The binder covers a largely helical surface of a DUF3102 domain-containing protein from Opitutaceae. Alanines and larger nonpolar side chains fill the middle of this surface, with a basic patch at one end and loops bearing charged residues alongside.

Target sequence: MKTTAAQTTASHAAASEINRLYAEVQRLTVASHESLHGALAAAWQAGQLLLAEKKRVLRRMGGGAWLLWLEQNFQGAPRTAQKYMKLARSVDNVAFLRGLSLRQAYLRLGIATEPKERTGSAHVSKLPAHVRFAGKLVVALRSDQQHGRISPEQAEAYRRDLRPLYGLLRPLFENSPANLSTSSLTNKLEP

The starting design is a 63-residue minibinder with two helices: SEEELSEEDAEDIRKLIRKPERNLREMRRMLRDPGMSGREAEQVRQIMRMTRRLIRFLRRQLQ

Co-folded model of the target and the binder:
Amino acid sequence: MKTTAAQTTASHAAASEINRLYAEVQRLTVASHESLHGALAAAWQAGQLLLAEKKRVLRRMGGGAWLLWLEQNFQGAPRTAQKYMKLARSVDNVAFLRGLSLRQAYLRLGIATEPKERTGSAHVSKLPAHVRFAGKLVVALRSDQQHGRISPEQAEAYRRDLRPLYGLLRPLFENSPANLSTSSLTNKLEP
Amino acid sequence: SEEELSEEDAEDIRKLIRKPERNLREMRRMLRDPGMSGREAEQVRQIMRMTRRLIRFLRRQLQ
Repeated sequence: MKTTAAQTTASHAAASEINRLYAEVQRLTVASHESLHGALAAAWQAGQLLLAEKKRVLRRMGGGAWLLWLEQNFQGAPRTAQKYMKLARSVDNVAFLRGLSLRQAYLRLGIATEPKERTGSAHVSKLPAHVRFAGKLVVALRSDQQHGRISPEQAEAYRRDLRPLYGLLRPLFENSPANLSTSSLTNKLEP
Repeated sequence: SEEELSEEDAEDIRKLIRKPERNLREMRRMLRDPGMSGREAEQVRQIMRMTRRLIRFLRRQLQ
């Protein structure tokens, strides 16, 4: 009983902050474009707190308790909590996603659709797999190269690890029909 | 007697603080980039304010 009361107090504090952040996401998502990054950051922070709370709930109460905790303590839909947690797992610092709305961030990270369908169904994904994976790769490479030149060791690792991808992409870009148009040999600007 | 945060919970909170603190250092570096537009800088400053709030909340749980 006494341990339960102390755990309830700590869980109540976390739940209160998670719900404050949920309300902030809702408010800023409805607001104008200059509020877009507040919503993204709030969703990420709520996701971080939800991941930590899930760990605590599973540790204390076992595997079946998480949905019950969400129903009792989270003001939004369980799917919304799921998206926040996925966002928090996908990005270490949302400042790298500046300029994007929450919805745009979800699409970039492959979060926006069908968390439970795995049996070969692609009908619910709005973004093809190559767009999702390329997006994640671009973010990772930009993060590695944020402050200028990459080291020779890193450049060699990129060449080795990305060579199969480069080999597949090179002919697509070099043999583009737009680049091979014969009617464009003496091109001038068109109005 | 007062109930105290368990040592396991306290350690989890200390671990949870580390990433937001690293993110503040990264964002301070972003703001020193002369190529960052004023609009981008304001966006980063908003995120920093929210990150400081999160850190304060987590530190309060340790008190």

All structures and effects on binding are a model's presumably reasonable guesses, not measurements. Each variant is made from, and compared with, the best design so far, called the incumbent.

The first variant changes binder Asp9 to Pro and Glu40 to Ile. Asp9, in helix 1, forms salt bridges with target Arg56 and Arg59, and Glu40, in helix 2, forms one with target Arg98. The pair is predicted to impair binding and is dropped. Pro9 has no steady contact, while Ile40 rests against Arg98. Lost charge pairing or proline's disruption of the helix could be responsible.

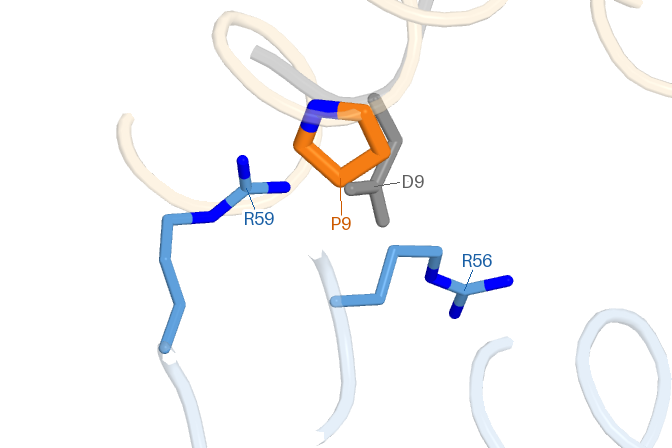
Asp9 to Pro near target Arg56 and Arg59, with the old side chain gray, the new one orange and target residues blue. Only one of the repeated predictions is pictured each time, with dashes for its possible hydrogen bonds; some don't hold up in repeat predictions, and the text doesn't count them.

Leu16 to Lys alters a helix 1 residue lying against target Ala52. Predicted binding suffers, so leucine stays. The lysine cannot be placed reliably, but a charge plausibly suits this nonpolar contact poorly.

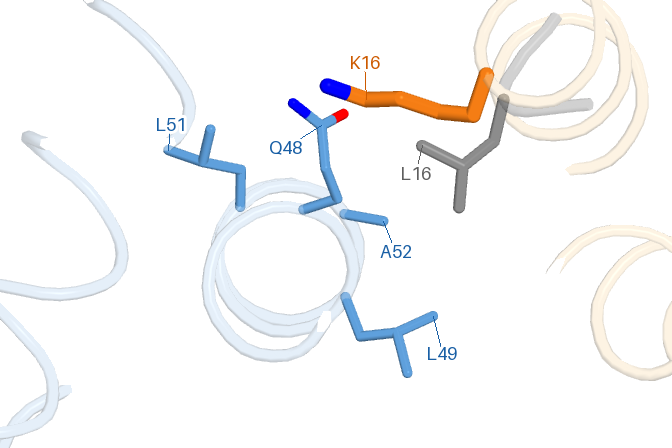
Leu16 to Lys beside target Gln48, Leu49, Leu51 and Ala52.

Ile13 to Thr and Lys15 to Glu come together in helix 1, where Ile13 grazes target Arg56 and Lys15 has no lasting partner. This variant is predicted to improve binding and becomes the incumbent. Thr13 hydrogen-bonds to Arg56, while Glu15 remains unpaired. The new bond may help, as may extra negative charge near the basic patch, but the two mutations cannot be separated.

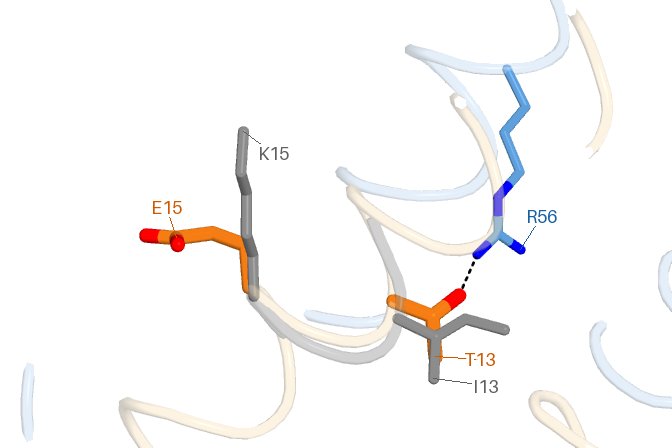
Ile13 to Thr and Lys15 to Glu, with target Arg56.

Pro20 to Leu replaces a helix 1 residue that makes no consistent target contact. A large improvement in binding is predicted, and the mutation is carried forward. Leu20 packs against target Trp44. Elsewhere, binder Arg53 gains a salt bridge to target Glu17, while binder Asp12, Leu16 and Ile47 lose contact with target Lys55, Ala52 and Ala41, respectively. Leucine probably both covers the aromatic ring and restores the backbone hydrogen bond that proline denies a helix.

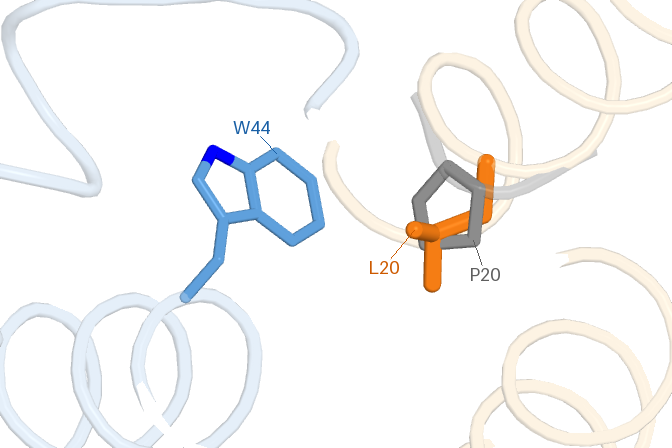
Pro20 to Leu next to target Trp44.

In this incumbent, binder Asp9 leans on target Arg56 and pairs with Arg59. Mutating Asp9 to Ser leaves predicted binding about the same, so aspartate remains. Serine still touches Arg56 and hydrogen-bonds to Arg59, which may stand in for the salt bridge.

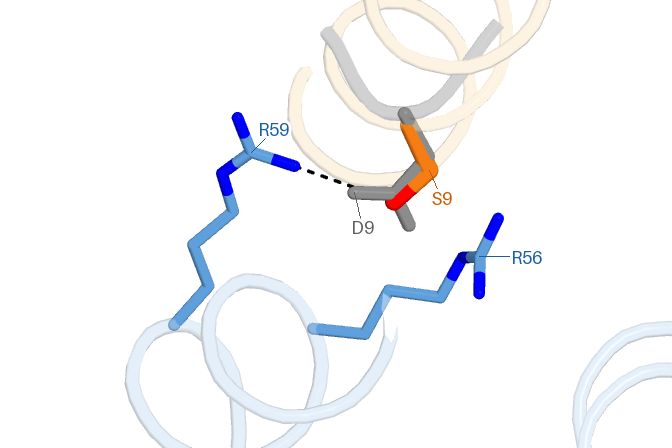
Asp9 to Ser with target Arg56 and Arg59.

Glu40 to Leu revisits the binder's salt bridge to target Arg98. The prediction hardly moves, and the incumbent stands. Leucine lies along the arginine, apparently trading charge pairing for comparable packing. This hints that proline was the costlier mutation in the first variant, although leucine and isoleucine need not behave alike.

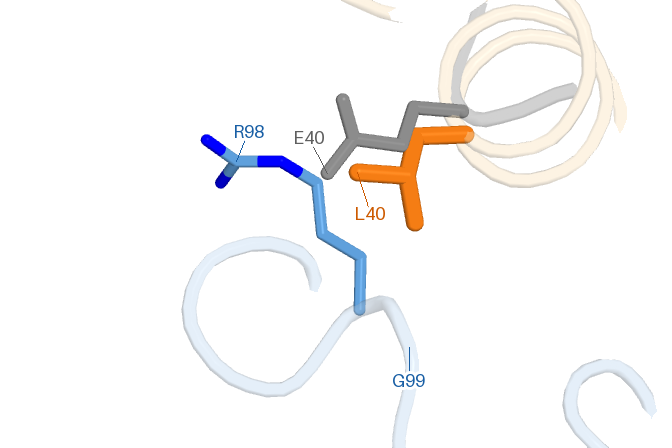
Glu40 to Leu near target Arg98 and Gly99.

Leu5 to Trp enlarges a binder loop residue that contacts target Arg59 and Arg60. With no appreciable change in predicted binding, it is not adopted. Tryptophan only brushes target Ala10, Arg56 and Arg60, suggesting that its ring finds no pocket.

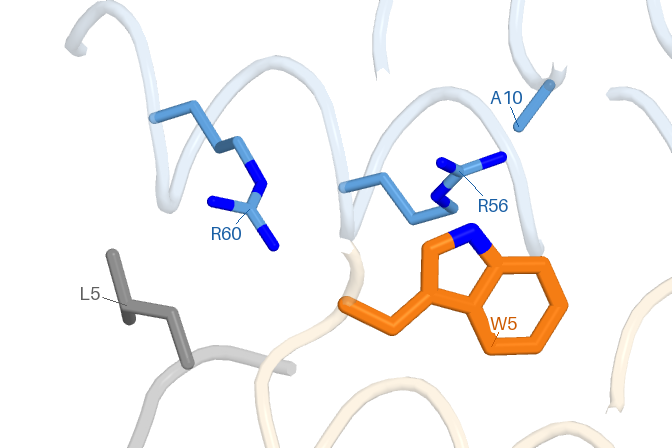
Leu5 to Trp near target Ala10, Arg56 and Arg60, with the old binder overlaid on the new pose.

Glu26 to Gln neutralizes a helix 1 residue that hydrogen-bonds to target Asn93. Binding is expected to stay much the same, and glutamate is retained. Glutamine keeps the bond, so the charge seems dispensable.

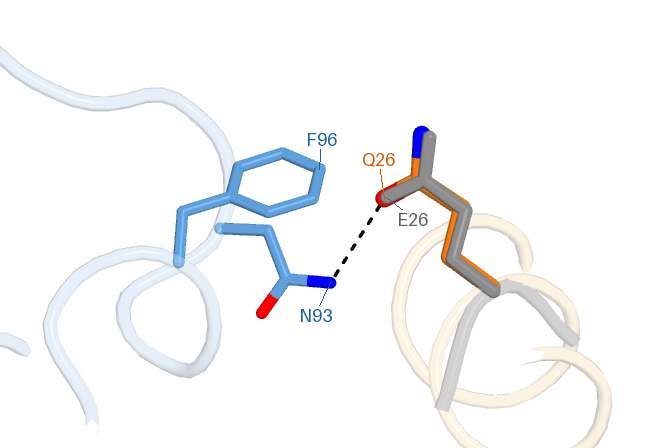
Glu26 to Gln beside target Asn93 and Phe96.

Leu54 to Val shortens a helix 2 side chain resting on target Gln45 and Leu49. It is predicted to impair binding and is set aside. Valine touches both residues and new contacts appear nearby, but the backbone of binder Met50 loses its hydrogen bond to Gln45. A shorter, beta-branched side chain may change how the helix sits.

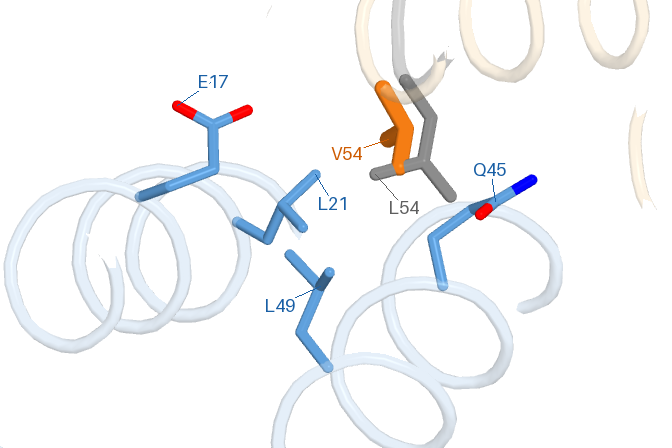
Leu54 to Val among target Glu17, Leu21, Gln45 and Leu49.

Arg39 to Glu reverses the charge of a helix 2 residue hydrogen-bonded to target His33. Predicted binding is essentially unaffected, and the incumbent holds. Glutamate finds no stable partner, so the original bond probably contributes little.

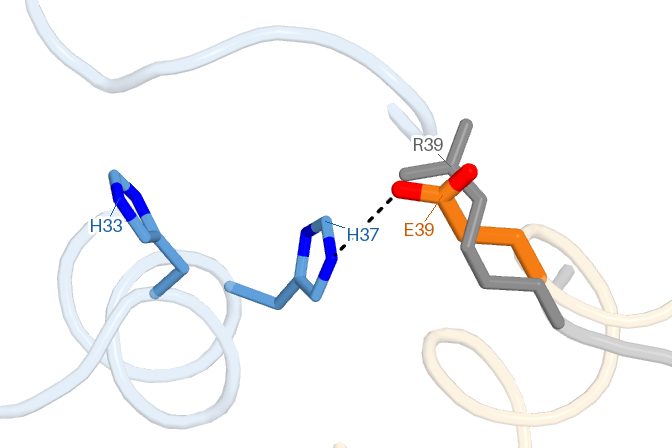
Arg39 to Glu with target His33 and His37.

Another variant combines Asp12 to Ala with Leu54 to Thr. Binder Asp12 forms a salt bridge with target Arg59, and Leu54 sits against target Gln45 and Leu49. Together the mutations impair predicted binding, and neither is kept. Ala12 loses its contact, while Thr54 hydrogen-bonds to Gln45 and touches Leu49. As with valine, Gln45 gains a bond to binder Thr51 and loses the one to Met50. That rearrangement, the missing salt bridge or both may explain the result.

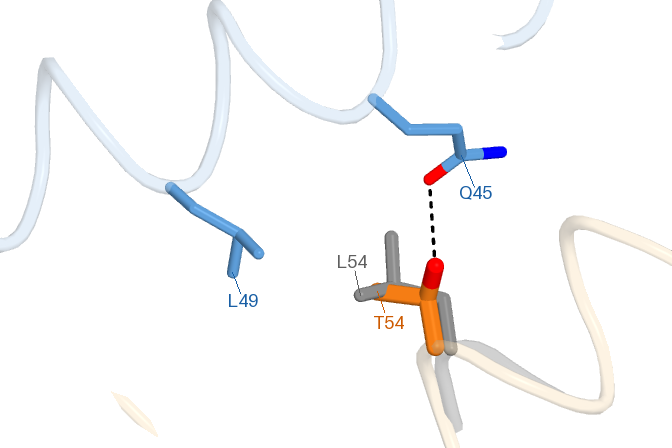
Leu54 to Thr beside target Gln45 and Leu49.

Glu26 to Arg is paired with Val44 to Ile. Binder Glu26 bonds to target Asn93, and Val44, in helix 2, just reaches target Arg98. Impaired binding is predicted, so the variant is discarded. Arg26 lies against target Phe96 instead, and Ile44 meets Arg98, which loses contact with binder Met36. Since glutamine at position 26 is tolerated and keeps the Asn93 bond, losing that bond is a plausible cause, though Ile44 may contribute.

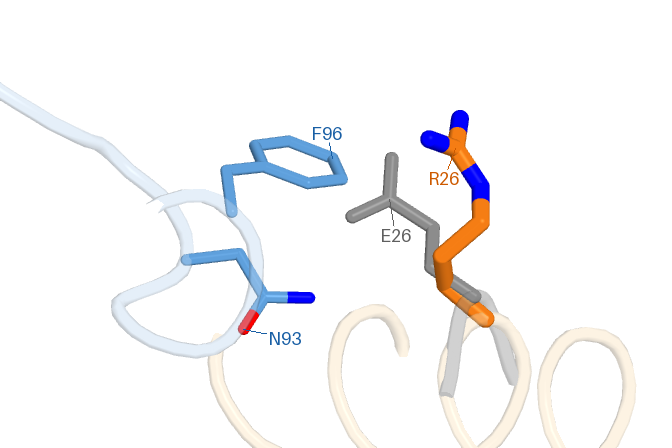
Glu26 to Arg near target Asn93 and Phe96.

Asn23 to Ser trims a helix 1 residue that hydrogen-bonds to the backbone of target Asp92 and touches Asn93. Modelled binding is impaired, and asparagine stays. Serine preserves both interactions, so local contacts do not explain the outcome. Farther away, binder Arg53 loses its salt bridge to target Glu17.

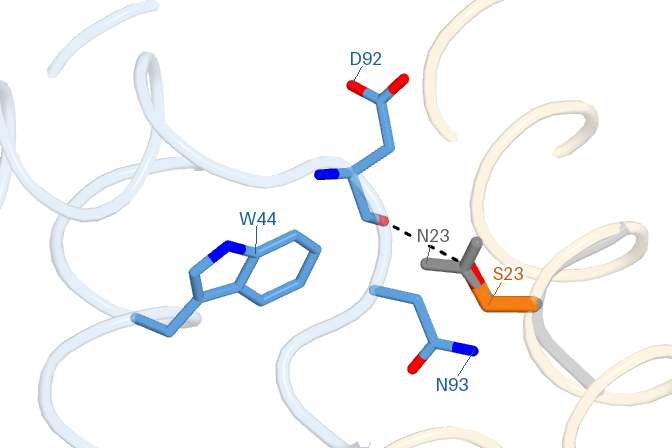
Asn23 to Ser with target Trp44, Asp92 and Asn93.

Met30 to Lys and Met50 to Val alter one residue in each binder helix. Met30 covers target Ala95 and Phe96, while Met50 covers target Ala41 and Ala42 and bonds through its backbone to Gln45. The combination is predicted to impair binding severely and is rejected. Lys30 brings a positive charge close to target Arg98, which again parts from binder Met36. Val50 keeps the backbone bond and touches Gln45 but leaves the alanines. Repulsion and lost nonpolar packing are both likely costs, in unknown proportions.

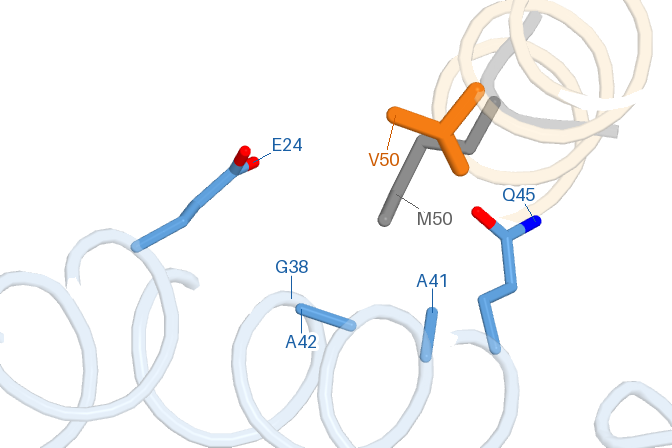
Met50 to Val among target Glu24, Gly38, Ala41, Ala42 and Gln45.

Gln46 to Val changes a helix 2 residue that skims target His37 and Gly38. The mutation is predicted to improve binding and joins the incumbent. Valine merely grazes Gly38, which explains little. The benefit may be indirect: binder Glu40 and Gln43 now pack against target Arg98, although binder Arg53 loses its bridge to target Glu17.

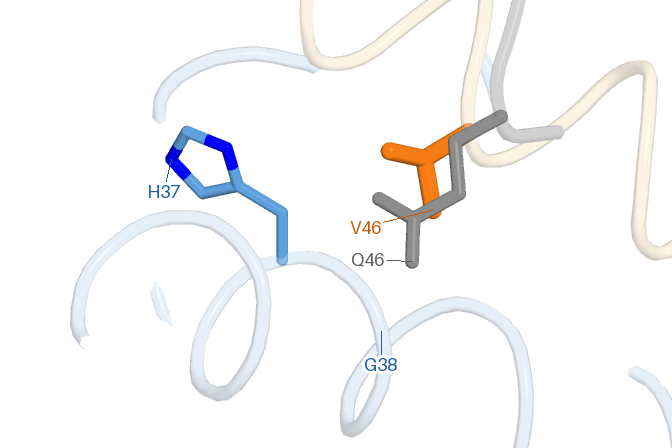
Gln46 to Val beside target His37 and Gly38.

The best design overall carries Ile13 to Thr, Lys15 to Glu, Pro20 to Leu and Gln46 to Val. It is predicted to bind far better than the starting design, with a confidently modelled interface.

Final sequence: SEEELSEEDAEDTRELIRKLERNLREMRRMLRDPGMSGREAEQVRVIMRMTRRLIRFLRRQLQ

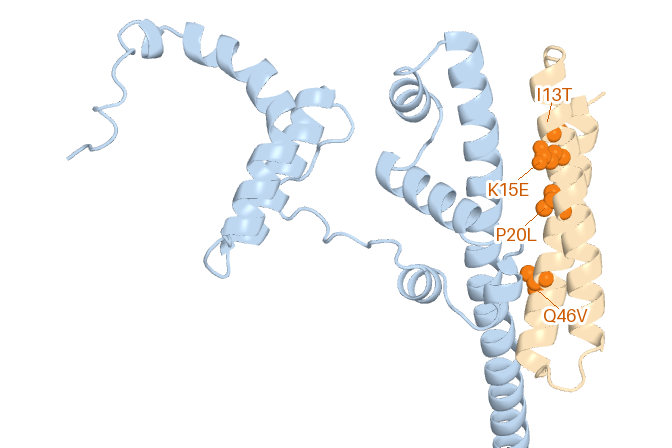
The final complex, with the target pale blue, the binder pale orange and the mutated side chains as orange spheres.

Against this target, the predictions favor a nonpolar center: binder Leu20 on target Trp44, Met27 and Met30 around target Ala95, Ile47 on target Val94 and Ala95, Met50 over target Ala41 and Ala42, and Leu54 on target Gln45 and Leu49. Valine is preferred to glutamine at binder position 46. Around this center, they favor acidic or hydrogen-bonding side chains facing target Arg56 and Arg59, asparagine at binder position 23, and glutamate or glutamine at 26 for target Asn93. Binder positions 5, 39 and 40 appear more tolerant.

The predictions argue against proline at binder position 20, lysine at 16, serine at 23 and short beta-branched residues at 54. With less certainty, because the mutations come in pairs, they also discourage proline at 9, arginine at 26, a positive charge at 30 near target Arg98, and a shorter side chain at 50.